# Engineering an antibody Fv against a penicillin-binding C-terminal domain-containing protein

The target is a penicillin-binding C-terminal domain-containing protein from Nitrospirota.

Target sequence: MKKLFLTLTIILSMTGTVFAGPERVTLITEDEGAMKDAPPGLYDVGRVLNTGPEIKIISPEIADEYHPPVDINIVFEPTDDAKVDMSKFKVEYIKIMSLDITDRFLQYTTKDGIRIKNADFPRGKHKLKVTIGDDHGGITEEIFTVKLL

Starting Fv, with heavy chain (HC) and light chain (LC) each numbered sequentially: VH: EVQLLESGGGVVQPGGSLRLSCAASGFTVRDYIMNWVRQAPGRGLEWVSAIDREYGTLYYADSVKGRFTISRDNSKNTLYLQMNSLRAEDTAVYYCAKNQHDDDSDIYSGPLDYWGQGTLVTVSS VL: DIVMTQSPLSLPVTPGEPASISCRSSQSLLTDFGLNLLDWYLQKPGQSPQLLIYLASNRFSGVPDRFSGSGSGTDFTLKISRVEAEDVGVYYCMQDLYVKDTFGQGTRLEIK

Structure prediction before any mutation:
């Protein structure tokens, strides 16, 4: 109930009378994309054993290259009777210095996953690390790569 | 042997245009971050623009954004800087420079290890 | 933008004496991997800039060992143990954290 009321509050505060075309959601700025890339192995998913909710990347598909904007659809699936703990939600942009960009995702994220229409990125390859947990102390981290032409 | 040879500098009136070229040899331009760096007479170095490896993301200094366009021609192994709406403060020697590492190294791009000799652009009325 | 601040801006030196140049960045250049993304360049009179030091402390190929770099985070130093006449020129630090490079103002080293 608290999350529902918070969600309704956010939706109501965002219901302005703008009648422009589809709004792009800027997730990574050009300046942030200009940071040098991380060396190989920084974002090795195998460094942490995943014990929390499964993170399923529905779109964008890892093997594909896209033109911006892109749609993001990521699903959180808890195991057994555990519940997703949104206080553990984190998104990091992986560069030679990782950036915490969680706040840019919050309004599009629920215990069920992340859903963003018209996400915008600079050209190039971008790696994001998504972290989520559950109320049984489980943590899951996944890295996905977005390739934009 | 790595070489970078700038050309296309000259004297132009304010509001005019010039196109600079940087012919590269000894490496493949597409595989490296390529840069334009300028130096006004008696002044320090100012980075102007870059084109990223392979995917070709474009970067510009705020002072030139909207007026200058960086590009490359991979078939000629040549970097370009199209300069429009030139101003007196654009008067400088323009250098091209490459970052040290290509995308095959799977490491950060590195410092500016090779520079050209520069080409002078003079904007005067 | 990352602001790079050098001191001194003018450095007269007696031949054979040491020289030291400071560079400060407006934000840390120390990466998650312990690398400091700070480079030093020398521009000799009438020449293009040339790379001296990269990653704060590594000499580029062909650079004499009288040149050394040190520092971490926001504070960096270039040292020349014994200045020679060929070392005359303008020294620049540059942050290497972003593709959008930023140079210091330059330090002009001259023989007095």
């Amino acid at each position: 109930m608290k999350k529902l009321f918070l969600t309704l509050t956010i939706i109501l505060s965002m219901t302005g009378t703008v009648f422009a075309g589809p709004e792009r959601v800027t997730l990574i700025t050009e300046d942030e994309g200009a940071m040098k890339d991380a060396p190989p192995g920084l974002y090795d998913v195998g460094r942490v054993l995943n014990t929390g909710p499964e993170i399923k990347i529905i779109s964008p598909e890892i093997a594909d290259e896209y033109h911006p904007p892109v749609d993001i659809n990521i699903v959180f699936e808890p195991t057994d009777d555990a519940k997703v703990d949104m206080s553990k939600f984190k998104v990091e942009y992986i560069k030679i210095m990782s950036l915490d960009i969680t706040d840019r995702f919050l309004q599009y994220t629920t215990k069920d996953g992340i859903r963003i229409k018209n996400a915008d990125f600079p050209r190039g390859k971008h790696k994001l690390k998504v972290t989520i947990g559950d109320d049984h102390g489980g943590i899951t981290e996944e890295i996905f790569t977005v390739k934009l032409l | 042997e790595v070489q970078l040879l700038e050309s296309g500098g000259g004297v132009v009136q304010p509001g005019g245009s010039l196109r600079l070229s940087c012919a590269a040899s000894g490496f493949t331009v597409r595989d490296y971050i390529m840069n334009w760096v300028r130096q006004a007479p008696g002044r320090g170095l100012e980075w102007v623009s870059a084109i990223d490896r392979e995917y070709g993301t474009l970067y510009y200094a705020d002072s030139v954004k909207g007026r200058f366009t960086i590009s490359r021609d991979n078939s000629k192994n040549t970097l370009y800087l199209q300069m429009n709406s030139l101003r007196a403060e654009d008067t400088a020697v323009y250098y091209c420079a490459k970052n040290q590492h290509d995308d095959d190294s799977d490491i950060y791009s590195g410092p500016l290890d090779y520079w050209g000799q520069g080409t002078l652009v003079t904007v005067s009325s | 933008d990352i602001v790079m601040t050098q001191s001194p801006l003018s450095l007269p030196v007696t031949p054979g004496e040491p020289a030291s140049i400071s560079c400060r960045s407006s934000q840390s250049l120390l990466t998650d991997f312990g690398l400091n993304l700070l480079d030093w360049y020398l521009q000799k009179p009438g020449q293009s800039p040339q790379l001296l030091i990269y990653l704060a402390s590594n000499r580029f190929s062909g650079v004499p060992d009288r040149f050394s770099g040190s520092g971490s985070g926001t504070d960096f130093t270039l040292k020349i143990s014994r200045v020679e006449a060929e070392d005359v020129g303008v020294y620049y630090c540059m942050q290497d954290l972003y593709v959008k490079d930023t140079f210091g103002q330059g330090t002009r080293l001259e023989i007095k």

All structures and binding effects here are computed rather than measured, and may be mistaken.

## The heavy-chain loops and CDR-L1

Carrying HC R53Q/D106E, the binder is predicted to be about unchanged in binding relative to the starting design, the first reference. HC position 53, in CDR-H2, makes no lasting target contact as arginine or glutamine. In CDR-H3, HC D106 grazes target P39, and the longer glutamate only brushes target P39 and P40. Neither mutation is kept.

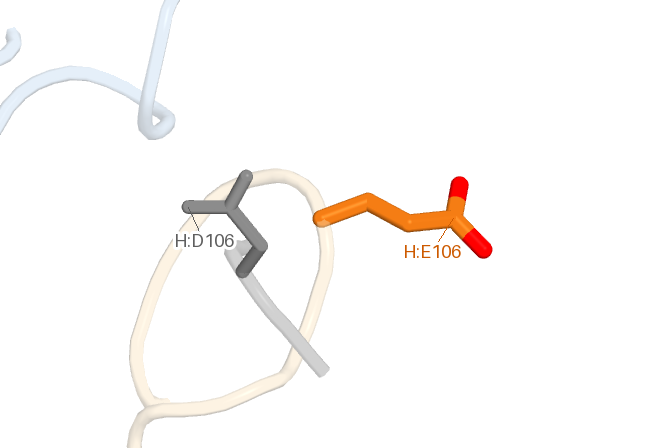
HC D106E, with the old binder laid onto the new pose and no target residue near enough to draw; close-ups show old side chains in gray, new ones in orange and target residues in blue. Throughout, dashed lines are the polar contacts of just the one model drawn; the text goes by what most predictions agree on, which may be fewer bonds.

What HC T57V with LC T31A does is boost predicted binding. In CDR-H2, valine keeps threonine's packing against target R123 but gives up a hydrogen bond to that residue's backbone. In CDR-L1, alanine rests against target I96 and M97, as threonine does. Nearby, LC D32 gains hydrogen bonds to target Y43 and S98, and LC F33 shifts from target A38 and I96 to Y43. HC S109 loses its hydrogen bond to target K36.

A smaller, nonpolar residue may let CDR-L1 settle more closely, though the two mutations cannot be credited separately. This mutant becomes the reference.

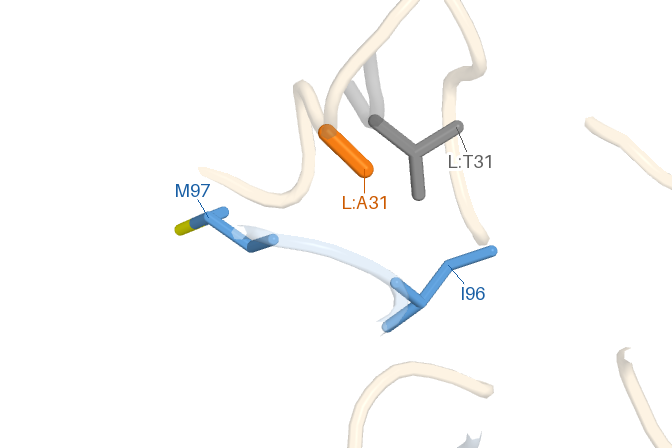
LC T31A beside target I96 and M97.

## CDR-L3 and CDR-H2

According to the structural model, HC Y55Q with LC D96Y greatly decreases binding to the target. In the reference, HC Y55 lies against target G124, K125, K147 and L149 and makes a backbone hydrogen bond to target R123. LC D96, in CDR-L3, forms a salt bridge with target K36. The mutant cannot be placed reliably on the target, so its contacts are unknown. Losing an aromatic surface in one place while replacing a charge partner with a bulky ring in another is a plausible cause. The reference stands.

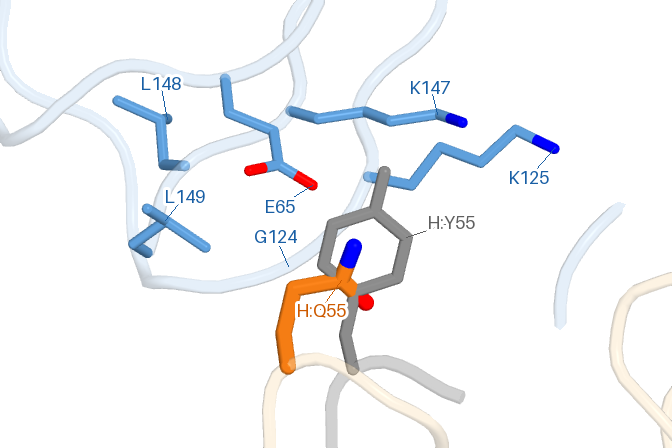
HC Y55Q with target E65, G124, K125, K147, L148 and L149.

Swap in LC V99P/D101K and the Fv is expected to end up a far weaker binder. In the reference, LC V99 forms a backbone-to-backbone hydrogen bond with A34, in a target helix, and LC D101 pairs with the charge of target K36. No dependable bound structure emerges for the mutant, but chemistry suggests a difficulty with each mutation. Proline has no backbone NH to donate and constrains the loop, while lysine puts a positive charge near target K36. Both are discarded.

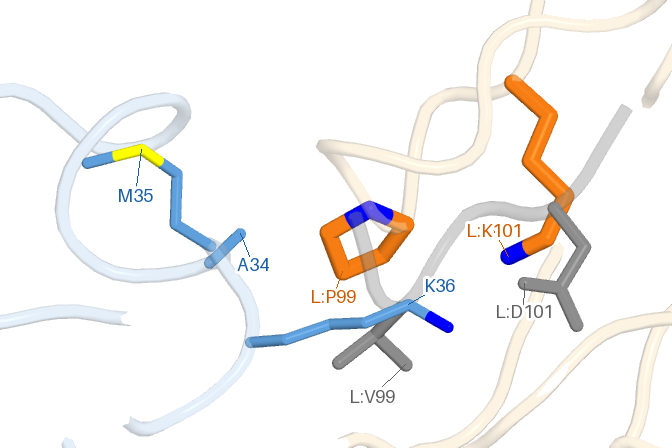
LC V99P/D101K beside target A34, M35 and K36.

HC V57L/G110T leaves predicted binding about level with the reference. Leucine lies against target R123 just as valine does. In CDR-H3, HC G110 only skims target K36, whereas threonine hydrogen-bonds to it through both backbone and side chain. HC I107, however, loses its packing with target P40. The gains and losses may cancel, and the pair is not carried forward.

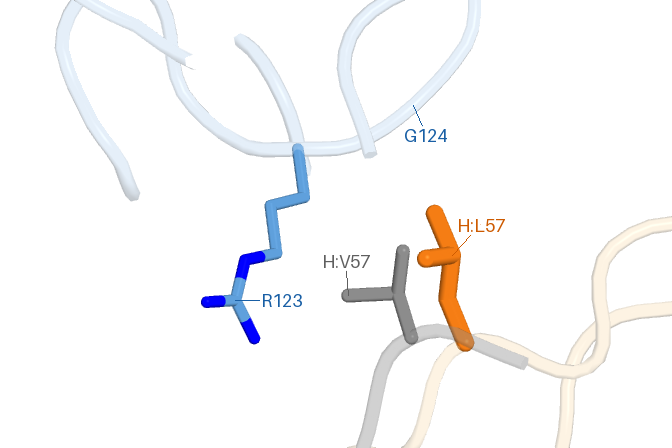
HC V57L beside target R123 and G124.

Relative to the reference, HC Y55N/G56L does not appreciably alter the modelled association. Asparagine keeps none of the tyrosine's contacts. Next door, however, a glycine that scarcely reaches target R123 becomes a leucine lying against target G124 and K147, and HC E54 gains a salt bridge to target K147. These contacts may compensate for the missing ring, suggesting that CDR-H2 can cover this patch in more than one way. The reference is retained.

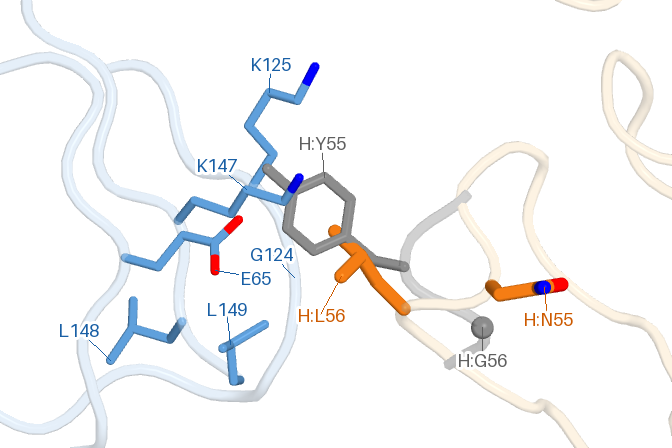
HC Y55N/G56L with target E65, G124, K125, K147, L148 and L149.

## CDR-H3 and the light chain around target K36 and I96

Carrying HC S109E and LC D96N, the binder is essentially unchanged in computed binding. HC S109 is only marginally in contact with target K36, and glutamate finds no stable partner. LC N96 replaces the aspartate's salt bridge to target K36 with backbone and side-chain hydrogen bonds. HC I33 and LC V99 also close in on that lysine, while HC I107 leaves target P40. A neutral polar residue therefore seems acceptable at LC position 96, but this mutant is not adopted.

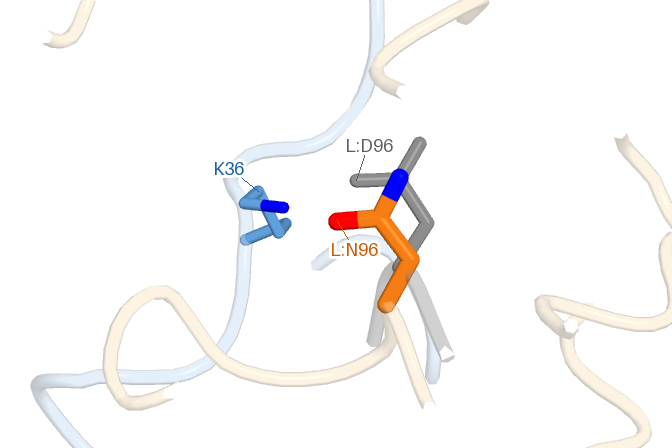
LC D96N beside target K36.

The predicted effect of HC Y59V/Y108F is to reduce binding. HC Y59, in CDR-H2, rests on target A34, a contact that the shorter valine does not maintain. In CDR-H3, phenylalanine preserves the contact of HC Y108 with target I96 and adds target P39. The lost packing at target A34 looks the likelier cause, although neither mutation is tested alone. Both tyrosines stay.

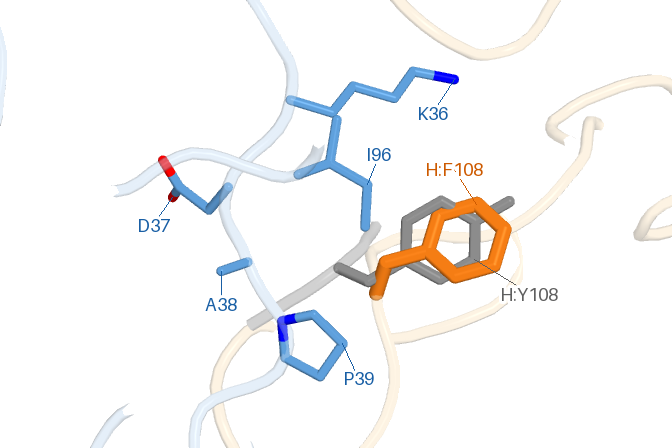
HC Y108F with target K36, D37, A38, P39 and I96.

According to the structural model, HC G110D increases binding to the target. Where glycine hardly meets target K36, aspartate lies against it and forms a backbone hydrogen bond. Added negative charge near the lysine may help, although no salt bridge appears at this stage. That would also fit the absence of a gain in the earlier mutant containing the neutral HC T110.

There are apparent costs. HC D103 approaches the like-charged target D37, HC I107 leaves target P40, and target I96 loses its packing with LC A31 and its backbone hydrogen bond with LC D32. Because the mutation is made alone, the net gain belongs to it, and this mutant becomes the reference.

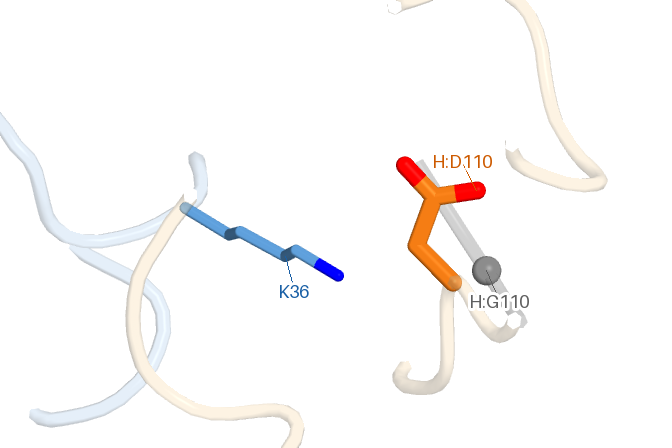
HC G110D beside target K36.

Swap in HC D104V and LC A31F, and the Fv ends up a weaker binder in the model. HC position 104, in CDR-H3, only brushes target P40 with either side chain. LC F31 reaches target I96 as well as M97, where alanine touches only M97, but the adjacent LC D32 loses its hydrogen bonds to the side chain and backbone of target S98. The large ring may gain its nonpolar contact by displacing its neighbour. Neither mutation is kept.

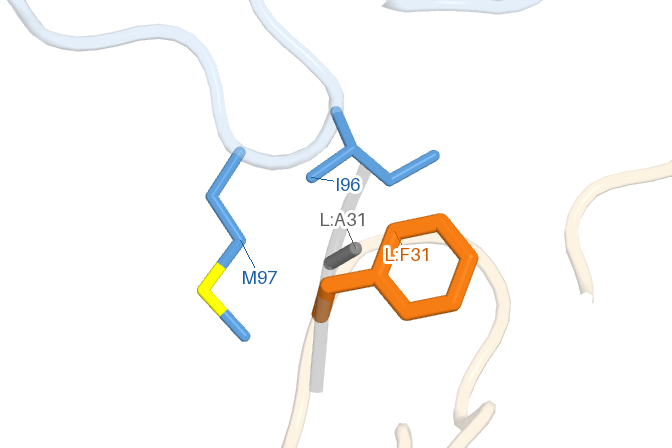
LC A31F beside target I96 and M97.

With LC D96N/D101V on the binder, predicted binding is up against the reference. At LC position 96, a salt bridge to target K36 becomes a hydrogen bond. LC D101 by now only grazes that lysine, and valine makes no persistent contact. Meanwhile, HC D110 exchanges its backbone hydrogen bond for a salt bridge to target K36, and HC I33 settles against the same residue. LC A31 regains target I96, and HC D103 no longer sits close to target D37.

One reading is that, with HC D110 available, the light-chain carboxylates are redundant, and crowding them around one lysine costs more than it returns. This mutant becomes the reference.

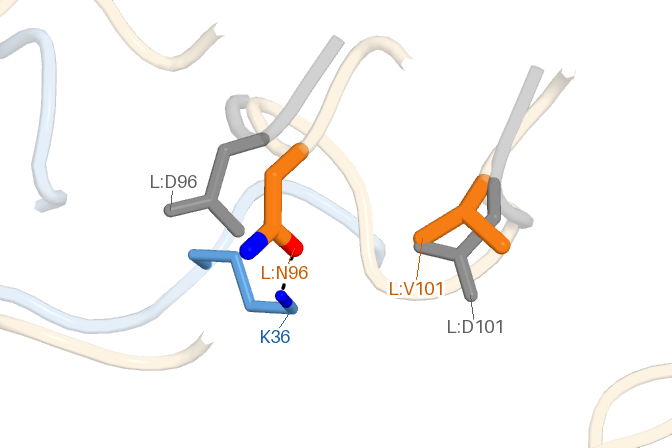
LC D96N/D101V beside target K36.

## The rim and centre of the interface

Relative to the reference, HC D106E makes little difference to the predicted association. Neither aspartate nor glutamate holds a target contact, so lengthening the side chain while keeping its charge presumably has little to act on. HC D106 stays.

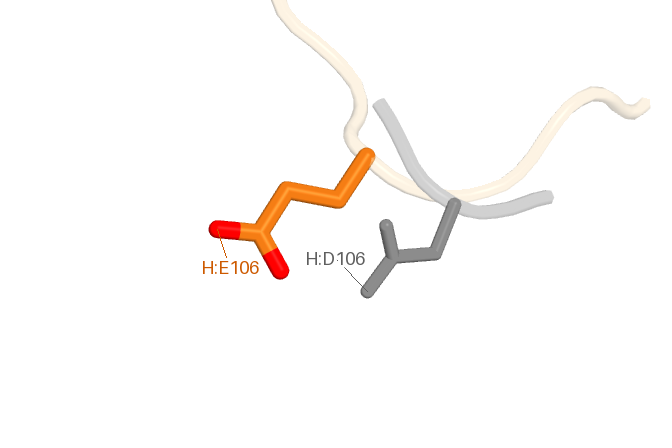
HC D106E, with no target residue near enough to draw.

Carrying LC A31T/N96D, which restores two starting residues, the binder is predicted to be impaired. Threonine touches target I96 but lacks alanine's contact with target M97, although LC F33 picks up target I96. LC D96 makes a backbone hydrogen bond to target K36 in place of the asparagine's hydrogen bond, and its former salt bridge does not return. The result agrees with the earlier gains involving these positions, without showing which matters more. The reference keeps LC A31 and N96.

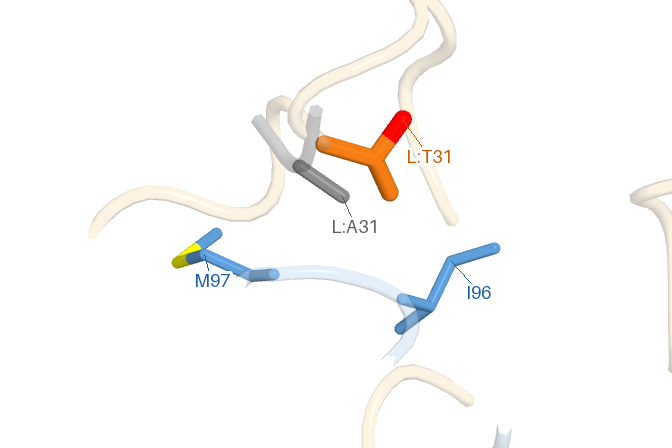
LC A31T beside target I96 and M97.

What HC I33R/Y108M does is sharply reduce computed binding. HC I33, in CDR-H1, lies against target K36, and arginine instead brings a positive charge close to that lysine. LC V99 also loses its packing there. HC M108 retains the tyrosine's contact with target P39 and adds target I96, and HC Y55 gains a backbone hydrogen bond to target R123. Repulsion at target K36 is the most plausible explanation, though a cost from methionine cannot be excluded. The mutant is set aside.

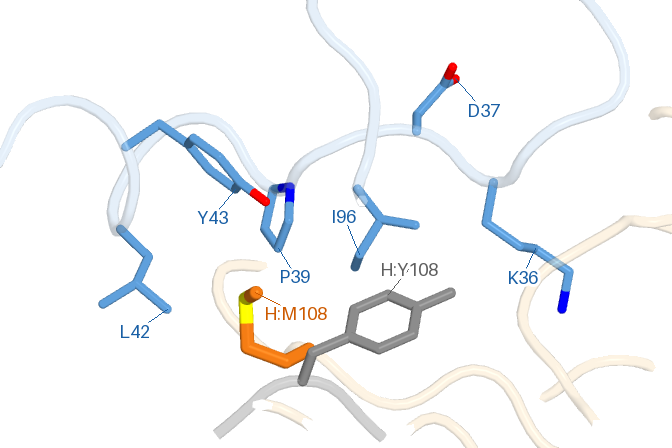
HC Y108M with target K36, D37, P39, L42, Y43 and I96.

According to the structural model, HC R53Q/D106E, now made on the current reference, leaves binding essentially unaffected. Neither position engages the target steadily before or after mutation, which probably explains why the pair is as neutral here as in the starting design. The reference is unchanged.

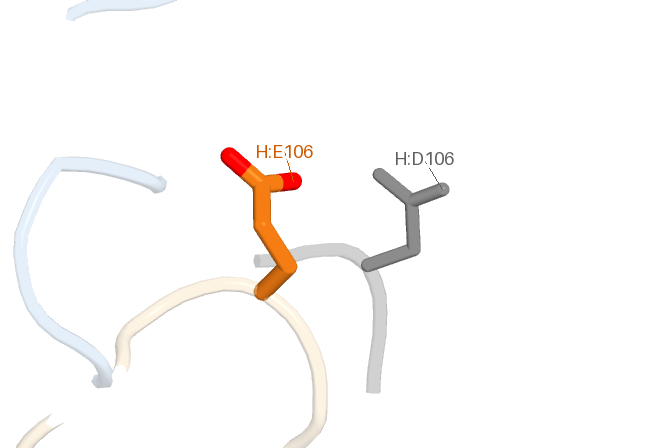
HC D106E in the R53Q/D106E mutant, with no target residue near enough to draw.

## The whole interface

The best design overall carries HC T57V/G110D and LC T31A/D96N/D101V. It is predicted to bind far better than the starting Fv, and its interface is modelled with confidence.

Final sequence: VH: EVQLLESGGGVVQPGGSLRLSCAASGFTVRDYIMNWVRQAPGRGLEWVSAIDREYGVLYYADSVKGRFTISRDNSKNTLYLQMNSLRAEDTAVYYCAKNQHDDDSDIYSDPLDYWGQGTLVTVSS VL: DIVMTQSPLSLPVTPGEPASISCRSSQSLLADFGLNLLDWYLQKPGQSPQLLIYLASNRFSGVPDRFSGSGSGTDFTLKISRVEAEDVGVYYCMQNLYVKVTFGQGTRLEIK

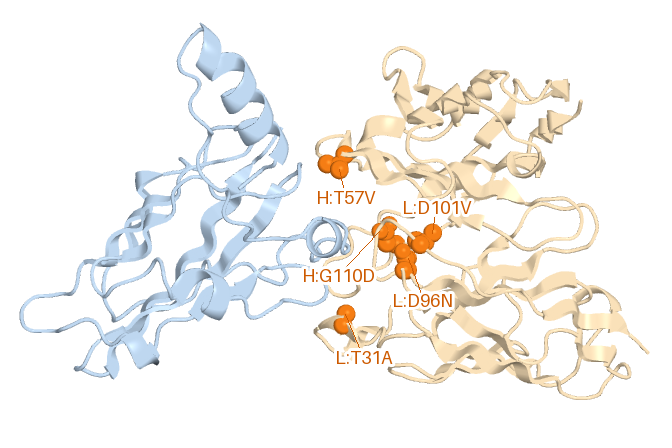
The final complex, with the target in pale blue, the binder in pale orange and the side chains that differ from the start as orange spheres.

The predictions favor a binder organized around the target's loop residue K36. It receives a salt bridge from aspartate at HC 110, a hydrogen bond from neutral asparagine at LC 96, and nonpolar packing from HC I33 and LC V99. In this arrangement, LC 101 need not be acidic. The backbones of LC L97 and V99 bond to the target backbone at K36 and A34, respectively, while LC L97, LC Y98 and HC Y59 together cover target A34, M35 and M97.

Beside target I96 and M97, the favored arrangement is a small alanine at LC 31, with LC D32 hydrogen-bonding to target Y43 and S98 and the ring of LC F33 against target L42 and Y43. The heavy chain supplies further packing, with HC Y108 on target P39, HC V57 on target R123, and HC Y55 on target G124, K125 and K147. HC E54 adds a salt bridge to target K125. The substitutions tried at HC 53 and 106 offer no predicted gain.

The warnings are inferred from paired mutations. The predictions argue against positive charge near target K36, proline at LC 99, bulky rings at LC 31 or 96, a short side chain at HC 59, and removing the ring of HC Y55 without replacing its packing.